# A nanobody against a YraN family protein from Slackia

The target is a YraN family protein from Slackia, possibly a single domain of it: MCNNSLFEKAVKASARFLERRGYEVAEQNWSPEGSDESVPLIAYDDDTLVFIDVKVRNGAEGFAPEAETDREAMEVLAAKYLAETDVDPDFRVRFDIISMMVIAESRALLRHHINAFSEAA

The starting binder is a 124-residue nanobody: QVQLVESGGGLVQAGGSLKVSCAASGRRISIYIVAWFRQAPGKEREFVSGIKRGGGTEYADSVKGRFTISRDNTKNTVSLQMDSLKPEDTAVYYCAATAEALPVLPLPEDYKYWGQGTQVTVSS

In silico complex, binder last:
């Protein structure tokens, strides 16, 4: 199952990337109860709670464009997360996108698009 | 990563009081659910008390009404006030933390970060 396995590896690699940059990763592949939709990563960047979509492609396809992220779906999932958890209401919320491109069996390029929902897709 | 350091342990007479504290460095304590666990010689580590990010608290039945957990975000600490201490409260007390949304609070396996512990001894 190449796409599901590649995506899972991409999420784990993205989590490690974020941890190396000082983020505290709170969730990988979080879903609200009864939903088949998920947020690939949820992490804290200091006083900001960040909801992160992860895209991965093989190198021949190039990086996935930011427009492929369903902003409304991510915002709904974030609202459900905030309603179901005890996150401090004073924390700010941010949406990021990590795009990965696999260029070899053990190598990938990564773009981290911080605050991706602040501009039109 | 967060580093957790417990302090405040010691020797106290039965019926007495003691306050243990857990200081966090490297991250804001407020992003974590924080719990105290304890381990007596020859026993498994057991849940004592936890505090959620929003301030909600839980206590093991054996300490309910005697122990109070609190968090001070300014000092970046979580504390456990222990009153009416009994000899059976003798243990090493550990601070543990997780950023996961919904851990099972009494399960030590759900906590990613651990302090090294502070000894509390209650003499009869």
């Amino acid at each position: 199952m190449c796409n599901n396995s590649l995506f899972e590896k991409a999420v784990k690699a993205s989590a490690r990337f974020l941890e190396r940059r000082g983020y505290e990763v709170a969730e990988q592949n979080w879903s609200p109860e009864g939903s088949d939709e998920s947020v690939p990563l949820i992490a804290y960047d200091d006083d900001t709670l960040v909801f992160i979509d992860v895209k991965v492609r093989n190198g021949a396809e190039g990086f996935a464009p930011e427009a492929e992220t369903d902003r409304e779906a991510m915002e709904v999932l974030a609202a459900k997360y905030l309603a179901e958890t005890d996150v401090d209401p004073d924390f700010r919320v941010r949406f990021d996108i990590i795009s990965m491109m696999v260029i070899a069996e053990s190598r990938a390029l990564l773009r981290h698009h911080i605050n991706a929902f602040s501009e039109a897709a | 990563q967060v580093q957790l350091v417990e302090s405040g342990g010691g020797l106290v007479q039965a019926g007495g009081s003691l306050k243990v504290s857990c200081a966090a460095s490297g991250r804001r304590i407020s992003i974590y659910i924080v719990a105290w666990f304890r381990q007596a010689p020859g026993k498994e580590r057991e849940f004592v008390s936890g505090i959620k990010r929003g301030g909600g608290t839980e206590y093991a039945d054996s300490v309910k009404g005697r122990f109070t957990i609190s968090r001070d975000n300014t000092k970046n600490t979580v504390s456990l006030q222990m009153d009416s201490l009994k000899p059976e409260d003798t243990a090493v007390y550990y601070c543990a933390a997780t950023a996961e949304a919904l851990p099972v609070l009494p399960l030590p396996e759900d906590y990613k970060y651990w302090g090294q512990g502070t000894q509390v001894t209650v003499s009869s």

Numbering runs sequentially along each chain, with no antibody scheme applied. All structures and binding effects here are computed predictions, not measurements.

The site is rich in acidic residues. A target strand carries E24, A26 and E27, with Y44, D46 and F91 nearby, and a helix bearing Y81 leads into the loop containing D86. The binder's CDR1 lies over target E24 and D46, its CDR2 meets D86, and its CDR3 runs along the strand. Each round mutates the best design so far, initially the starting nanobody.

## Around target D86 and E24

In round 1, when R53Y is applied, contact with the target should weaken sharply. R53, in CDR2, packs on target D86, forms a salt bridge with it and adds a backbone hydrogen bond. The variant has no reliable pose, plausibly because tyrosine cannot replace the positive charge.

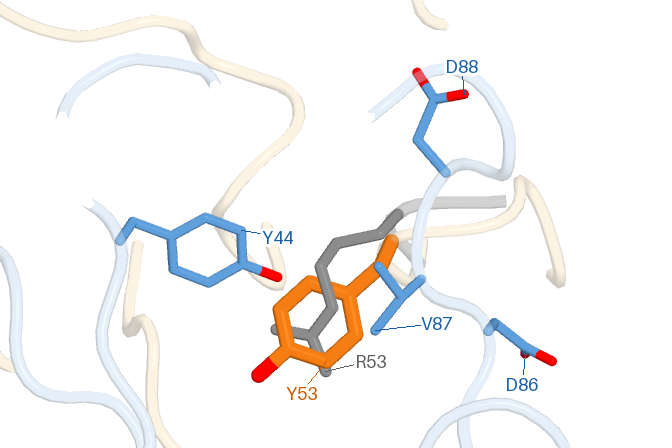
R53Y near target D86, V87 and D88, with the old side chain gray, the new one orange and target residues blue. In every panel, a dashed line is a polar contact in that particular model; the description keeps to bonds found in a majority of the models.

In round 2, R28F/I33W/A99Y probably leaves the binder holding on far less tightly, by prediction. In CDR1, R28 has a salt bridge to target D46 and I33 grazes D86, while A99 in CDR3 rests on target E24 and A26. No convincing pose emerges, and lost charge cannot be separated from added bulk.

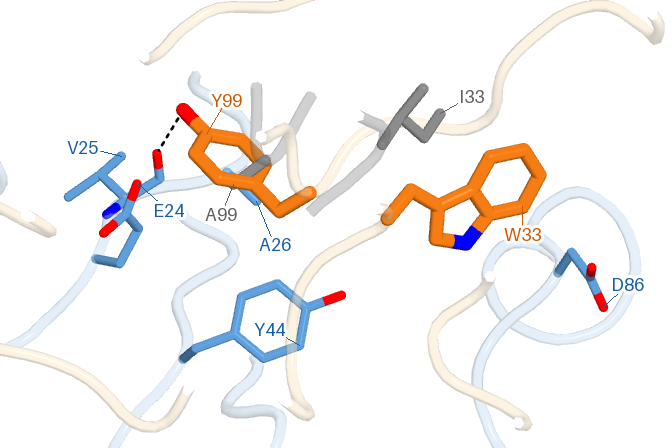
A99Y and I33W with target E24, A26, Y44 and D86.

The A99L form, in round 3, is predicted to grip less tightly. It too lacks a dependable pose. Since this mutation stands alone, I infer that there is little room between binder position 99 and the target strand.

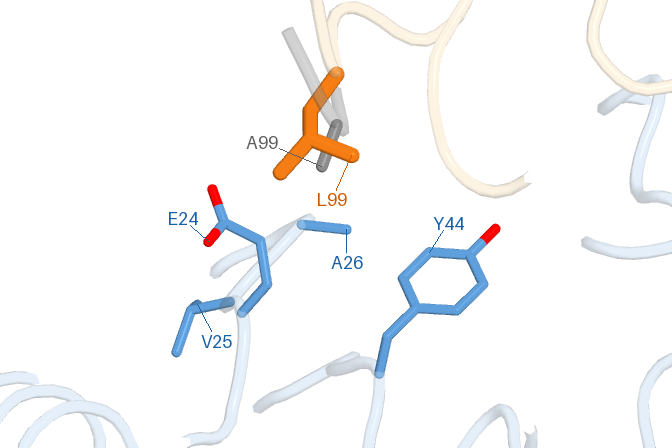
A99L beside target E24, V25, A26 and Y44.

As a result of Y113F in round 4, computed affinity decreases. Y113, at the end of CDR3, packs on target E24 and hydrogen-bonds to it. Phenylalanine keeps only the packing, and new contact between binder R28 and target D47 does not compensate. The hydroxyl seems to matter.

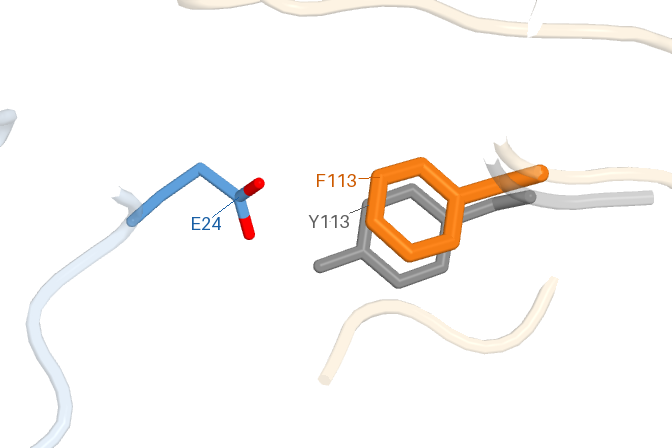
Y113F beside target E24.

Y113I, in round 5, is expected to be highly detrimental to binding. Isoleucine offers target E24 neither hydroxyl nor ring, and the pose becomes uncertain. Set beside phenylalanine, this suggests that the flat ring contributes too.

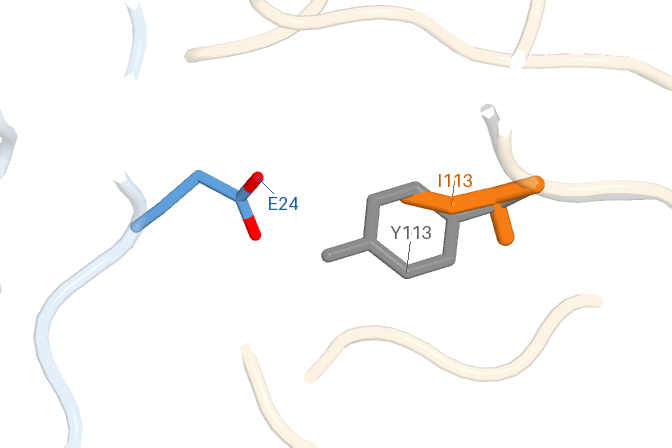
Y113I near target E24, with the variant laid onto the earlier design's pose.

Against the target, round 6's R27I/I31Y form performs far worse in the model. In CDR1, R27 pairs with target E24 and hydrogen-bonds to the backbone of G22 and Y23, while I31 nestles against E24, Y44 and F91. The variant finds no trustworthy pose. Lost polar contacts or crowding could each be responsible, and the starting nanobody remains the best design so far.

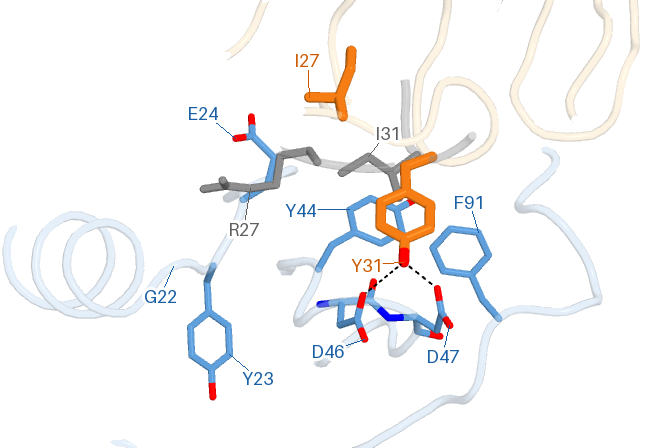
I31Y and R27I with target G22, Y23, E24, Y44 and F91.

## CDR3 beside target E27

With A101H applied in round 7, predicted contact with the target strengthens, and the mutation is kept. Histidine retains alanine's backbone hydrogen bond to target E27 and its packing on T85, but gives up Y81. Binder E100 also now lies near the like-charged target E27. These contacts do not explain the gain.

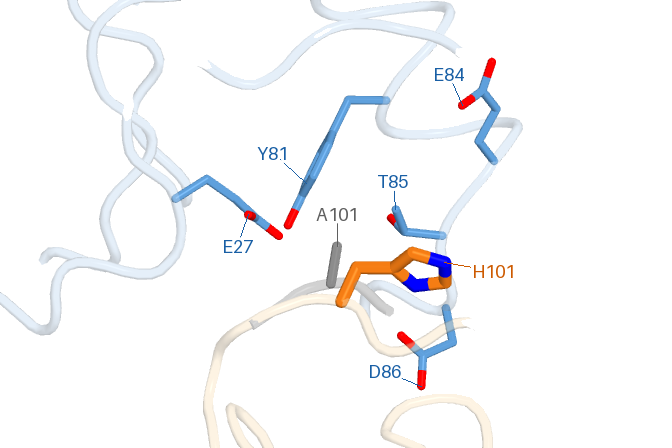
A101H among target E27, Y81, T85 and D86.

In round 8, S30N/E100Q is predicted to leave the binder more tightly bound, and both mutations carry forward. In CDR1, N30 packs on target F91, which serine only brushed. Neutral Q100 makes glancing contact with target A26 and E27, without glutamate's repulsion. Either change could account for the improvement.

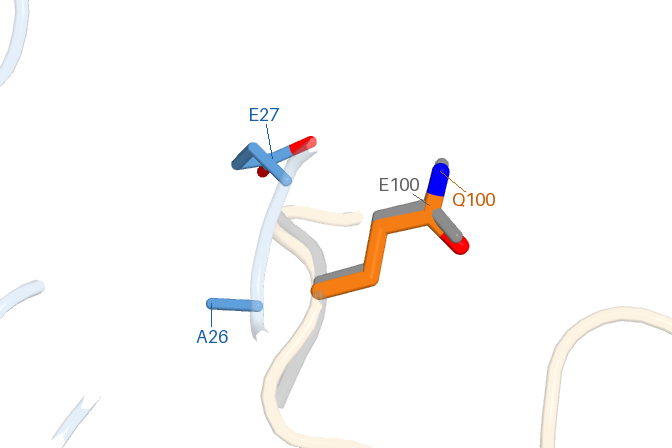
E100Q beside target A26 and E27.

The Q100F form of round 9 should grip less tightly. Phenylalanine packs on target A26 more than glutamine does, so extra contact is evidently not enough. A polar side chain may suit the neighborhood of target E27 better, and Q100 stays.

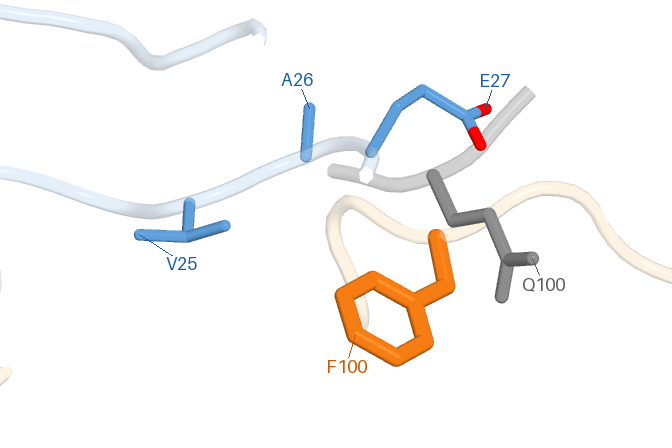
Q100F against target V25, A26 and E27.

## The acidic patches at target D86, E24 and D46

With K52R in round 10, modelled affinity increases, giving a new best design so far. Both side chains at this CDR2 position pack on target D86. The difference appears next door, where binder R53 gains a hydrogen bond to target Y81 and packs on V87. Arginine may help by settling its neighbor.

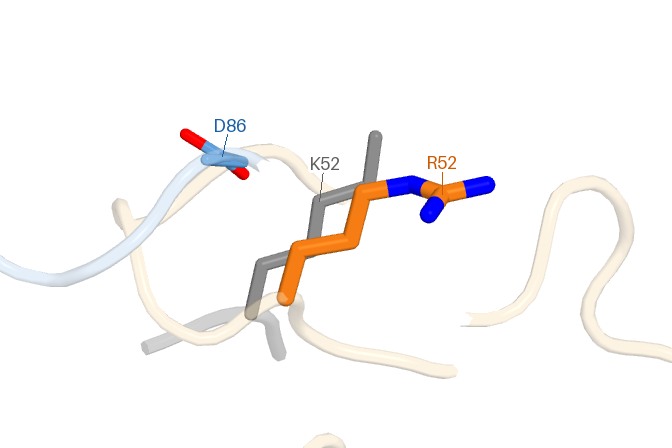
K52R beside target D86.

Round 11's Y32M/K112N/Y113Q is expected to be severely detrimental to binding. Y32 in CDR1 and Y113 both hydrogen-bond to target E24, and K112 in CDR3 forms salt bridges with E19 and E24. None of the replacements keeps a steady contact. Binder R53 also loses target Y81 and V87, and a new hydrogen bond from binder N73 to target D88 is no rescue. Stripping several partners from E24 at once is the likely cause.

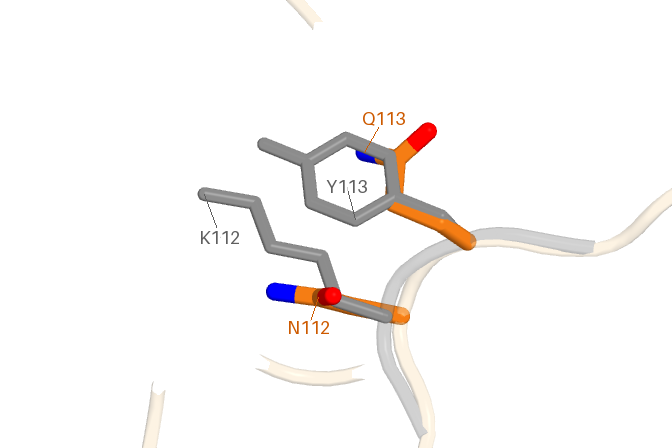
K112N and Y113Q, with the old binder laid onto the new pose and no target residue near enough to draw.

In round 12, the R28T form performs worse in the prediction than the best design so far. Arginine lies across target D46, D47 and F91 and forms a salt bridge with D46, whereas short, neutral threonine makes no lasting contact. Binder I33 and A99 gain some packing, but R53 loses target Y81 and V87. Length and charge both seem useful here.

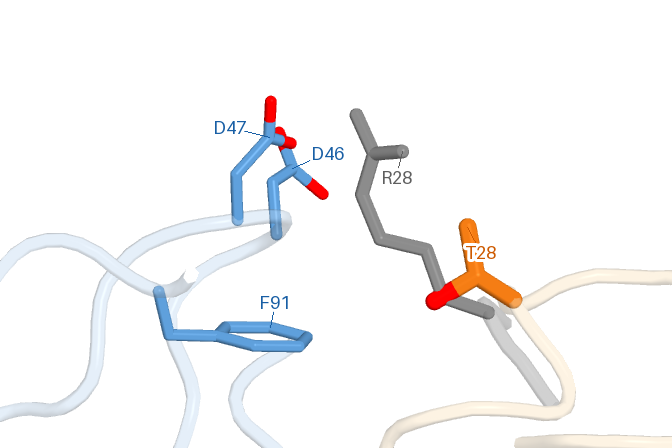
R28T near target D46, D47 and F91.

When R27K/P103R is applied in round 13, contact with the target should stay about the same. K27 still packs on target E24 and hydrogen-bonds to the G22 backbone, but loses the salt bridge and the bond to Y23. In CDR3, R103 forms a salt bridge with target E33 where proline had no steady contact, while binder R53 loses target Y81. Gains and losses may cancel, and the pair is not kept.

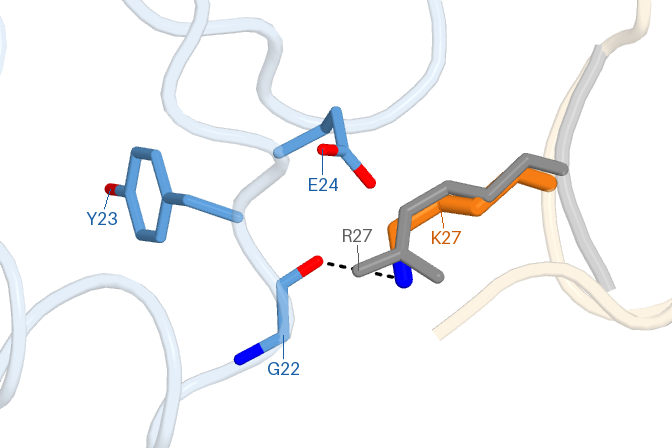
R27K with target G22, Y23 and E24.

In round 14, Y32F/G55E probably leaves the binder less tightly bound, as modelled. F32 packs on target E24 without tyrosine's hydrogen bond, and CDR2 position 55 makes no steady contact before or after. Binder R53 loses target Y81, and A99 trades target E24 for Y44. The missing hydroxyl or the added negative charge near an acidic surface could be at fault.

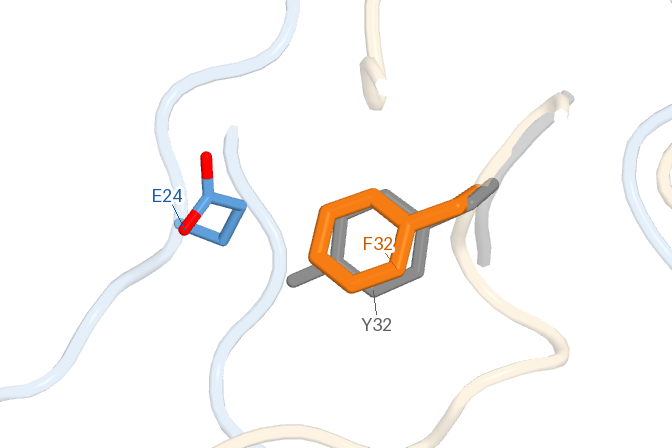
Y32F beside target E24.

The R27K/Y32F/G54A form, in round 15, is predicted to grip more tightly and becomes the best design so far. K27 has the salt bridge to target E24 this time, though without arginine's bonds to the target backbone, and F32 again only packs. In CDR2, A54 keeps glycine's backbone hydrogen bond to target D86 and adds packing. Binder H101 gains a hydrogen bond to D86, while R53 and A99 each shed some packing.

A closer fit around D86 is an appealing explanation, but no single mutation can take the credit. The Y32 hydroxyl, at least, is dispensable in this combination.

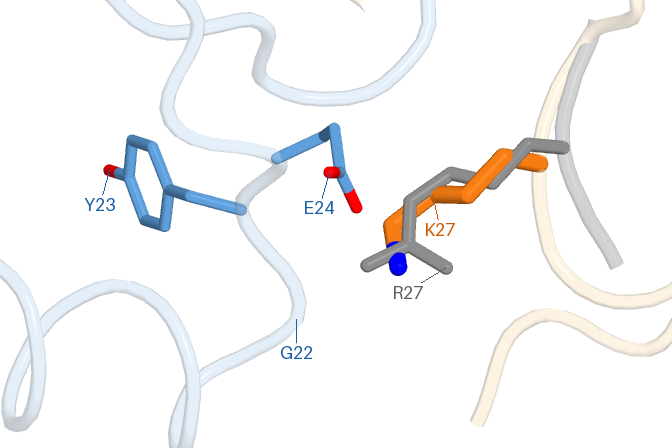
R27K alongside target G22, Y23 and E24.

## The target loop from D86 to D88

As a result of I31L/R53Q/A54I in round 16, predicted affinity falls steeply. L31 keeps isoleucine's packing partners. Q53, however, only skims target D86 and D88, giving up the salt bridge and hydrogen bonds, and I54 packs on D86 without the backbone bond. Binder H101 loses its bond to D86, and framework R71 loses a salt bridge it had been making with target D88. The damage appears to center on this loop.

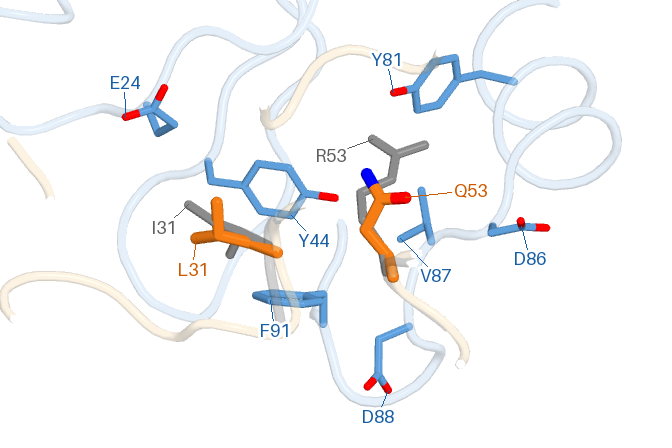
R53Q and I31L with target E24, Y44, Y81, D86, D88 and F91.

R53W, in round 17, is computed to be strongly detrimental to binding. Tryptophan packs on target D86 and V87 but loses arginine's polar contacts with D86 and Y81. Target D88 also loses its hydrogen bond from binder N30 and its salt bridge with R71. As with tyrosine, an aromatic surface seems a poor substitute for charge.

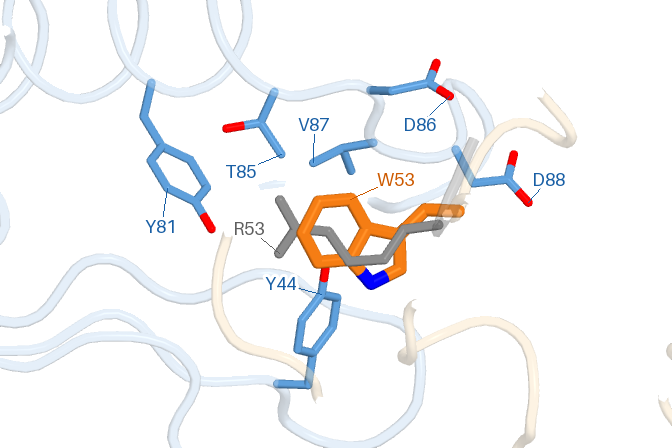
R53W among target Y81, T85, D86, V87 and D88.

Against the target, round 18's N30D/A54G form is predicted to perform worse. D30 still packs on target F91, but replaces the hydrogen bond to D88 with a like-charge encounter. G54 keeps the backbone bond to target D86 and loses the packing. The salt bridges from binder R28 to target D46 and from R71 to D88 disappear, as does the bond from R53 to target Y81. Repulsion and looser packing may both contribute.

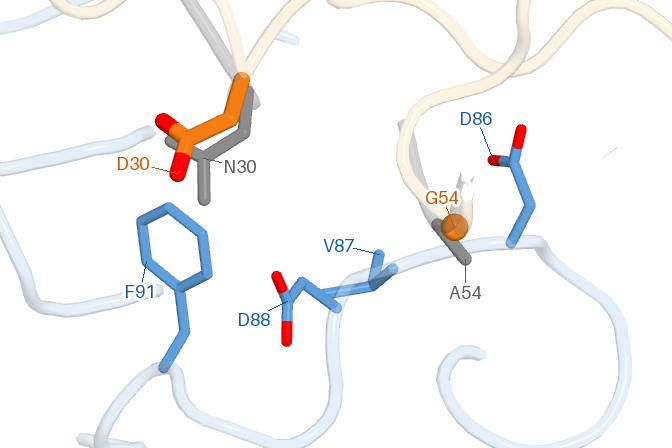
N30D and A54G with target D86, V87, D88 and F91.

## The interface as a whole

The best design overall comes from round 15 and carries R27K/S30N/Y32F/K52R/G54A/E100Q/A101H. It has a confidently modelled interface and is predicted to bind far better than the starting nanobody.

Its sequence is: QVQLVESGGGLVQAGGSLKVSCAASGKRINIFIVAWFRQAPGKEREFVSGIRRAGGTEYADSVKGRFTISRDNTKNTVSLQMDSLKPEDTAVYYCAATAQHLPVLPLPEDYKYWGQGTQVTVSS

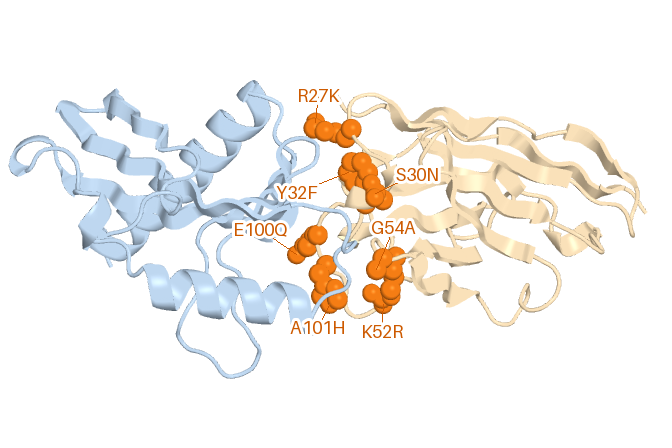
The final complex, with the target pale blue, the binder pale orange and side chains that differ from the start as orange spheres.

The predictions favor positive charge against this target's acidic patches: arginine at binder positions 52 and 53 for D86, at 28 for D46 and at 71 for D88, with K27 and K112 facing E24. Target E24 also favors tyrosine at binder position 113, where both ring and hydroxyl seem to count, whereas phenylalanine can serve at 32.

Around these anchors, the favored design has I31 against target Y44 and F91, small alanines at 54 and 99, histidine at 101, and neutral amides at 30 and 100. The predictions argue against replacing R28 or R53 with uncharged residues, enlarging A99, putting phenylalanine at 100 or removing several of E24's partners together. They also disfavor acidic binder side chains near target E27 and D88, although that evidence comes only from combined mutations.